Our target is succinylglutamate desuccinylase from Kushneria.

Here is its sequence: MSPSSTLETPEPALLMARELATIFDADREIAIAARTLTADLAASVDAQCRTARGWSIALEGAPEAALEAELRERLPVPEQAQALVEDVMGLARLMASMLEATELRLRLRLLEDTMCPRFHCDNVAVRLVTSWLGPGSEWLPEHALDRRGLGAPSSDKPAIVVDSTAIERLDTGDVALIKGSAWHGEGRGGLVHRSPALEPGQRRLMMSIDPL

And here is the starting minibinder: MFDFGLSPEERERYASLIAEIFEEGEELFAEAGDDDRDLKERLVRELVEVIRKFLETIARGDASRETLESFISEVFMALIRFKGRLQRKRNRR

Predicted starting complex, target first:
């Protein structure tokens, strides 16, 4: 079979940057760069997830050597962390460059339970999210939700979900930028999303990055 | 000219990609108004610096695939930042 004569795309990092840059479009609340993890990255992720319990790492700083070194020291299996650390630092540098942020907050979590099961909007302007293991975040398009239901539950509020068949979910490996309520500067809008449900015994390794 | 360690077909594909990126930049530049002249000037300065760095690198003999890909990435990132600056300026209005 002759291979396809389609144009080869440039390096996957450039393609990811193009897809994520659509977050700057006014009528878009989420930008998604789909990907499949390389074998090296998947193996590195697997090594960090073979712990007896879940874990959490929170770091702040510029996406440079000091932050990289701290991340490596904090991971459960530093000797098998190289590919995961490279992925984290690549995403951090991309986000810092796109948003012209000097410092970032990184949060990596190996979760054993559903973290945030209720649909909500983040209070930040924009957040990067990805899941290397387990399901990705779920979200609702605007036509399928009623924002009056957001916030603490109350008998006076309508249900958030108007059309449950419209719930969408990020695939494992996808990298997304999501707008929060602060994006527009008035506390309005932003992506309505939630953590995916986990079955007993299921784990999820995810990261979020916030510009500071 | 330099081959950057690429086949003729690969060089043509990269040239097409570069042309697309500059076309996107031209469109974005044209959509920005006269009120955005400071941001346009900043973009031009950033692009000139990216080009200068690229030319210095190949002049030192480092005309590799990695050098070309870095150049393309830096050009694209300058455009992404320009788009972000326009969005932030408009949000303050």
């Amino acid at each position: 079979m002759s291979p396809s004569s389609t144009l080869e795309t440039p390096e996957p990092a450039l393609l990811m940057a193009r897809e994520l840059a659509t977050i700057f479009d006014a009528d878009r609340e989420i930008a998604i760069a789909a990907r499949t993890l390389t074998a090296d990255l998947a193996a590195s992720v697997d090594a960090q997830c073979r712990t007896a319990r879940g874990w959490s790492i929170a770091l702040e700083g510029a996406p440079e050597a000091a932050l990289e070194a701290e991340l490596r020291e904090r991971l459960p299996v530093p000797e098998q962390a190289q590919a995961l650390v490279e992925d984290v630092m690549g995403l951090a540098r991309l986000m810092a460059s796109m948003l012209e942020a000097t410092e970032l907050r990184l949060r990596l979590r190996l979760l054993e339970d559903t973290m945030c099961p209720r649909f909500h909007c983040d209070n930040v302007a924009v957040r990067l999210v990805t899941s290397w293991l387990g399901p990705g975040s779920e979200w609702l398009p605007e036509h399928a939700l009623d924002r009056r239901g957001l916030g603490a539950p109350s008998s006076d509020k309508p249900a958030i979900v108007v059309d449950s068949t419209a719930i969408e979910r990020l695939d494992t490996g996808d990298v997304a930028l999501i707008k929060g309520s602060a994006w527009h500067g008035e506390g309005r809008g932003g992506l309505v999303h939630r953590s995916p449900a986990l079955e007993p015994g299921q784990r999820r390794l995810m990261m979020s990055i916030d510009p500071l | 000219m330099f081959d950057f360690g690429l086949s003729p077909e690969e060089r043509e594909r990269y040239a097409s990609l570069i042309a697309e990126i500059f076309e996107e930049g031209e469109e974005l530049f044209a959509e920005a108004g006269d009120d955005d002249r400071d941001l346009k000037e900043r973009l031009v300065r950033e692009l000139v610096e990216v080009i200068r760095k690229f030319l210095e690198t190949i002049a030192r003999g480092d005309a590799s695939r990695e050098t070309l890909e870095s150049f393309i990435s830096e050009v694209f990132m300058a455009l992404i930042r320009f788009k972000g600056r326009l969005q932030r300026k408009r949000n303050r209005r």

All structures and effects on binding come from computation, not from experiment.

When introduced into this binder, E69Q+K83R has no real effect on predicted binding. On the binder's third helix, Q69 removes a negative charge near the target's E11, while R83, like the lysine, lies against target F24 and forms a salt bridge with D25. The starting sequence remains our working design.

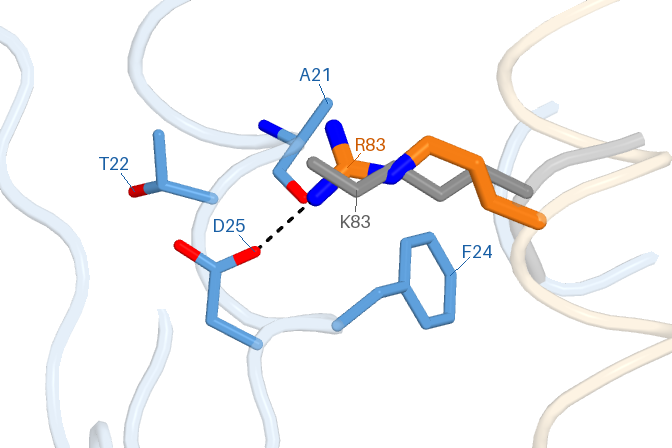
Here is K83R, with the old side chain gray, the new one orange, and target residues A21, T22, F24 and D25 blue. Dashes in these pictures mark polar contacts in a single prediction; only those that persist from model to model count as bonds in the text.

R88F leaves the binder's modelled hold on the target about as it was. This third-helix position gives up a salt bridge with target E100 and settles against target F24 and W183, while binder Q87 loses W183. Gains and losses may cancel, and we keep the arginine.

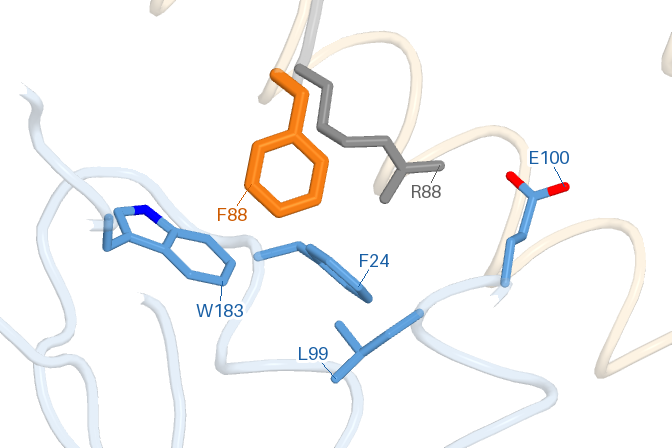
R88F is shown with target F24, L99, E100 and W183.

Against the working design, I72R likely loses on computed binding. The third-helix isoleucine only grazes target L14, and the arginine only grazes target E11 and L14. Perhaps a charge with no firm partner is unwelcome beside a leucine. Binder E20 also loses its salt bridge to target R18, and we drop this mutant.

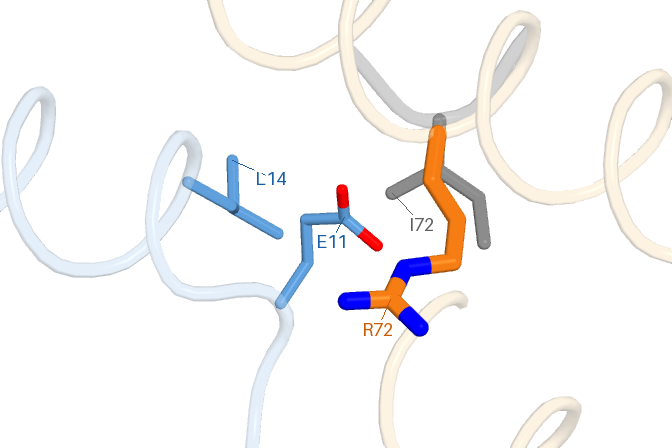
I72R appears beside target E11 and L14.

With Y14M+M77Q, predicted binding goes down sharply. Binder position 14, on the first helix, just brushes target P10 either way. M77, on the third, nestles against target L94, S97 and M98, whereas glutamine offers only a hydrogen bond to S97. Binder N91's hydrogen bond to the target's W183 backbone goes too. Lost hydrophobic packing is the probable cause, though neither mutation is tested alone, and neither is kept.

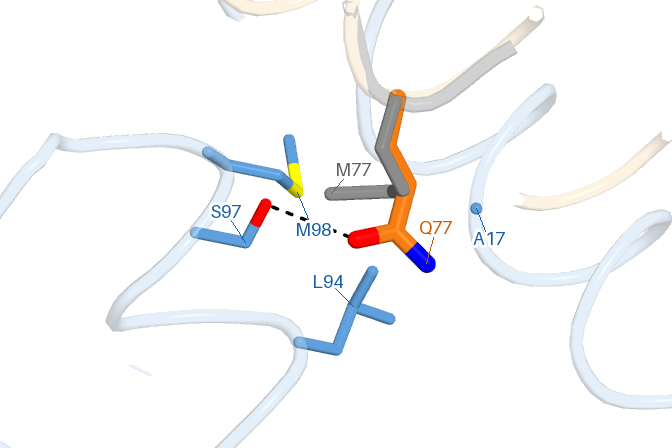
M77Q is drawn with target A17, L94, S97 and M98.

Introducing R13Y+R85Q is predicted to impair binding severely. In the working design, first-helix R13 rests on target L7, and third-helix R85 forms a salt bridge with target E100. The mutant cannot be placed reliably on the target, so there are no new contacts to interpret, and we set it aside.

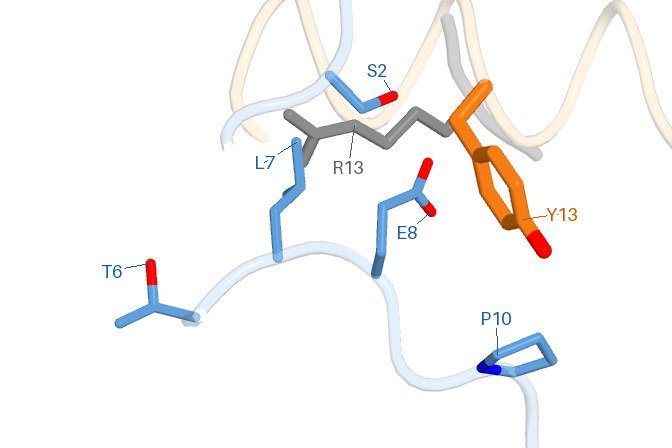
R13Y is shown with target S2, T6, L7, E8 and P10.

E20R+Q87E leaves the expected hold much as it was. The binder's first helix loses the salt bridge from E20 to target R18. On its third helix, residue 87 shifts from target W183 to F24, and N91 loses its hydrogen bond to the target backbone. Those polar links seem dispensable here, but the working design stays unchanged.

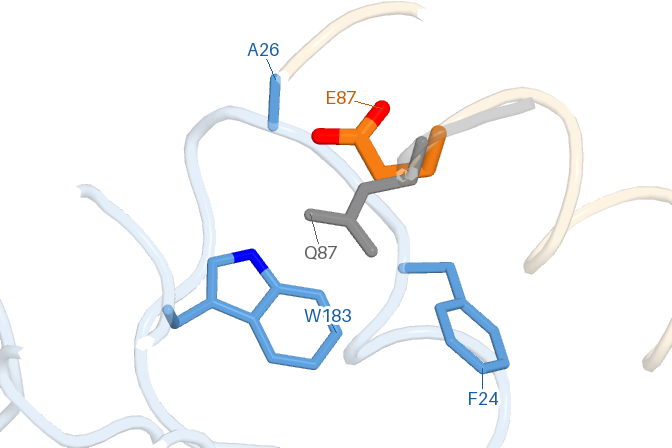
Q87E appears with target F24, A26 and W183.

Against the working design, Y14W+R85Y likely loses heavily on modelled binding. The tryptophan gains packing against target E11 and L14, but the tyrosine replaces a salt bridge to target E100 with a hydrogen bond. Binder R88 also loses its bridge to E100, and binder Q87 and N91 let go of target W183. New hydrogen bonds to the target backbone apparently cannot compensate, so we keep neither mutation.

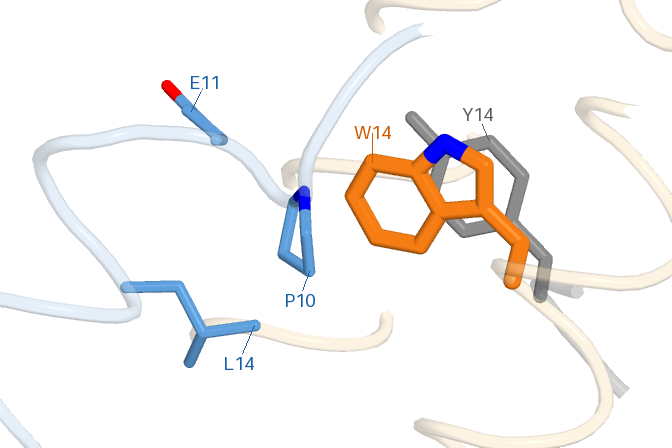
Y14W is drawn beside target P10, E11 and L14.

What happens to predicted binding with Q87A is that it goes up. The glutamine leans on target W183; the alanine sits against target F24, and binder N91 now packs against W183. Binder E69 no longer crowds target E11, although binder E46 approaches the like-charged target E100. A small nonpolar side chain may fit better beside these aromatic rings. This mutant becomes the working design.

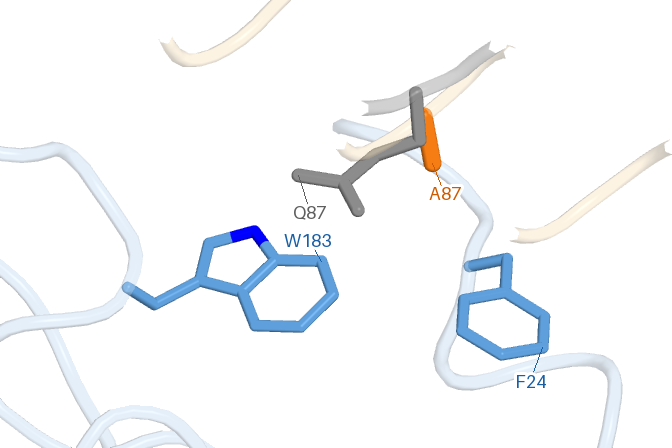
Q87A is shown with target F24 and W183.

Introduced into this new design, Y14R has essentially no effect on computed binding. Neither side chain keeps a stable contact with the target here, which may explain the indifference. We retain the tyrosine.

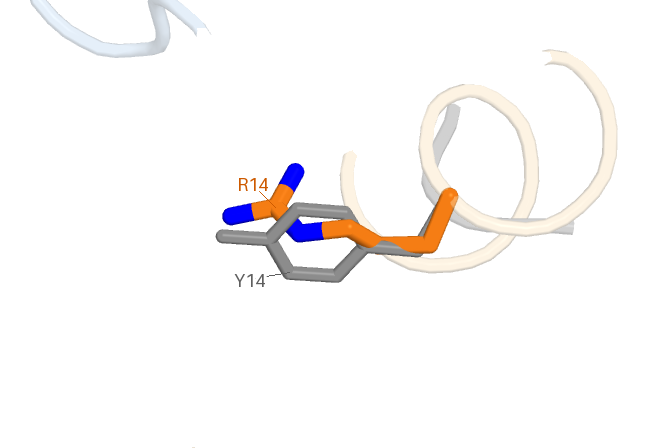
Y14R appears with no target residue near enough to draw.

E24Y+F76L leaves the predicted hold tighter. On the first helix, a salt bridge to target R18 gives way to tyrosine packing against that arginine, a common pairing for aromatic rings. On the third, the smaller leucine keeps target L14 and R18 but gives up A17. Binder E20 also loses its bridge to R18, and binder N91 its packing on target W183. Packing may serve R18 better than charge does, but we cannot divide the credit. Both mutations go forward.

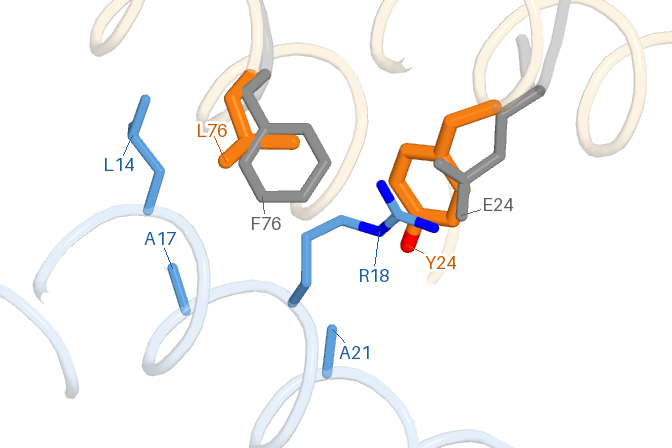
E24Y+F76L is drawn with target L14, A17, R18 and A21.

Against this working design, R42F+E69L likely ties on modelled binding. Second-helix R42 forms a salt bridge with target E100, whereas phenylalanine finds no lasting partner. Binder residue 69 rests on target P10 as either glutamate or leucine. The bridge looks expendable, though we adopt neither mutation.

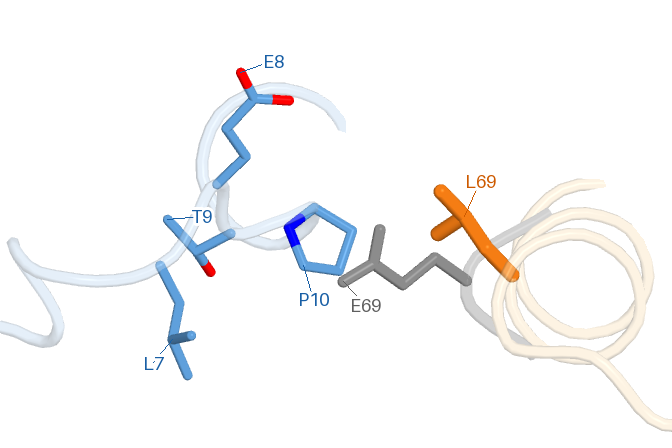
E69L appears beside target L7, E8, T9 and P10.

With R85L, expected binding goes down. The arginine's salt bridge to target E100 disappears, and leucine hardly reaches that residue. Binder R81 gains contact with target M98, apparently too little to compensate. Because position 85 changes alone, this is cleaner evidence that its charge pairing matters. R85 stays.

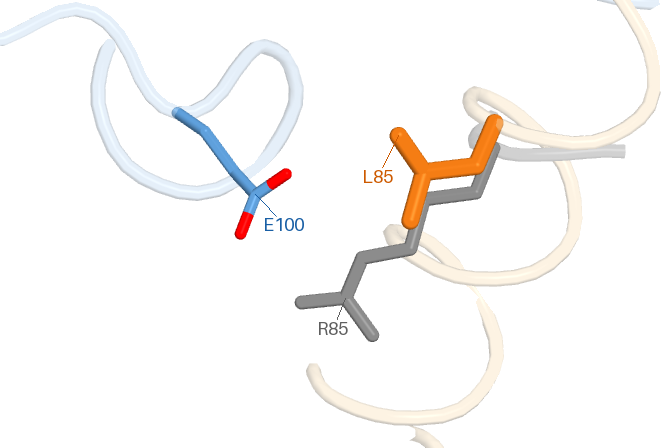
R85L is shown with target E100.

When introduced together, R85H+A87V greatly impairs predicted binding. Histidine, shorter and mostly neutral, makes a hydrogen bond to target E100 in place of the salt bridge. Valine touches target F24 as alanine does, but is bulkier and less comfortable in a helix. Either mutation could contribute, and we discard both.

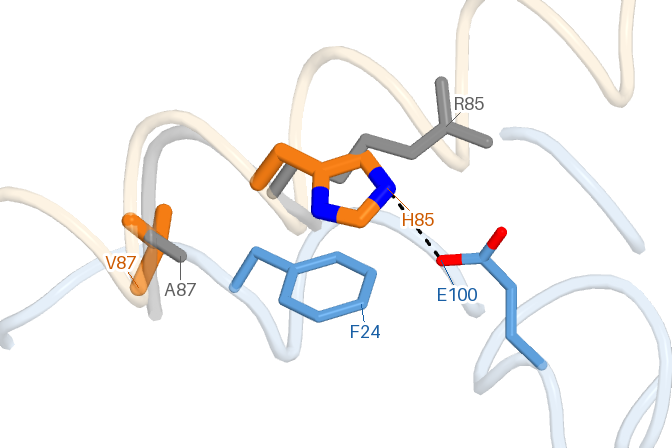
R85H+A87V is drawn with target F24 and E100.

R42K+E69A leaves the computed hold about where it was. Lysine keeps the positive charge but not the bridge to target E100, and alanine still meets target P10. Again both binder positions seem tolerant, and the working design stands.

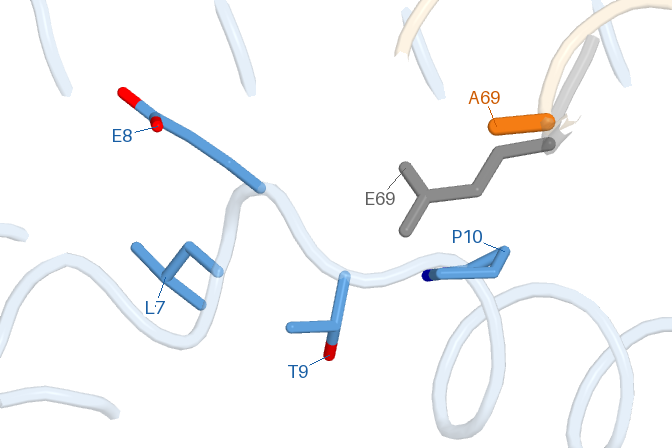
E69A appears with target L7, E8, T9 and P10.

Against the working design, E20D+I72M likely wins on predicted binding. Binder residue 20 only skims target R18 before and after, and methionine adds a light touch on target P10 to the one on L14. Elsewhere, binder L17 moves from target L14 to E11, and binder K83 gains target A21. These small shifts do not clearly explain the gain. We keep both mutations.

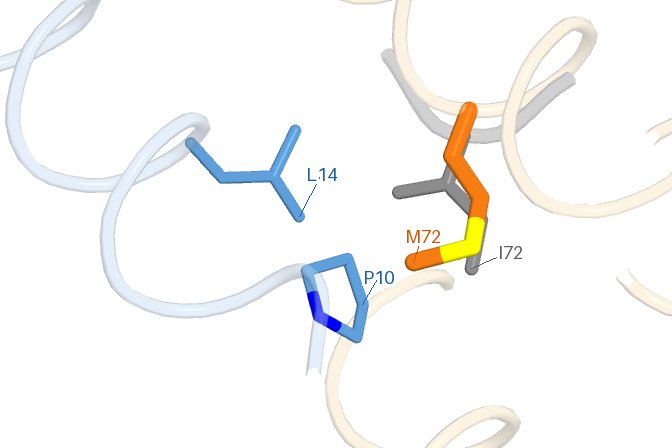
I72M is shown beside target P10 and L14.

The best design overall carries E20D+E24Y+I72M+F76L+Q87A. It is predicted to bind far better than the start, with a confidently modelled interface.

Here is its sequence: MFDFGLSPEERERYASLIADIFEYGEELFAEAGDDDRDLKERLVRELVEVIRKFLETIARGDASRETLESFMSEVLMALIRFKGRLARKRNRR

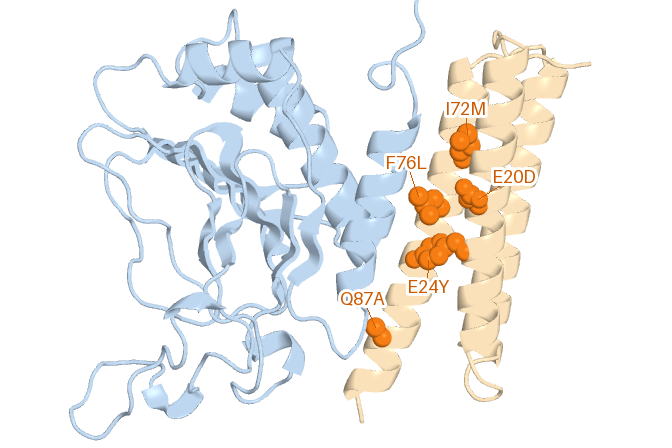
The whole final complex has the target in pale blue, the binder in pale orange, and side chains that differ from the start as orange spheres.

So what does this target want? The predictions favor a hydrophobic stripe on the binder's third helix: L76 against target L14 and R18, M77 against target L94, S97 and M98, and I80 against target A17, A21 and M98. Beside it, they favor arginine at 85 for target E100, and a small alanine at 87 for target F24. Lysine or arginine at 83 pairs with target D25. Binder R81 hydrogen-bonds to target S97, though it, like I80, is never varied.

They also favor tyrosine at binder position 24, against target R18, and aspartate at 20 with methionine at 72, each supported only as part of a double mutant. Binder positions 42, 69 and 88 tolerate the replacements tried, so not every salt bridge seems to count equally. What the predictions disfavor is replacing R85, putting arginine at 72 and, probably, making 77 polar.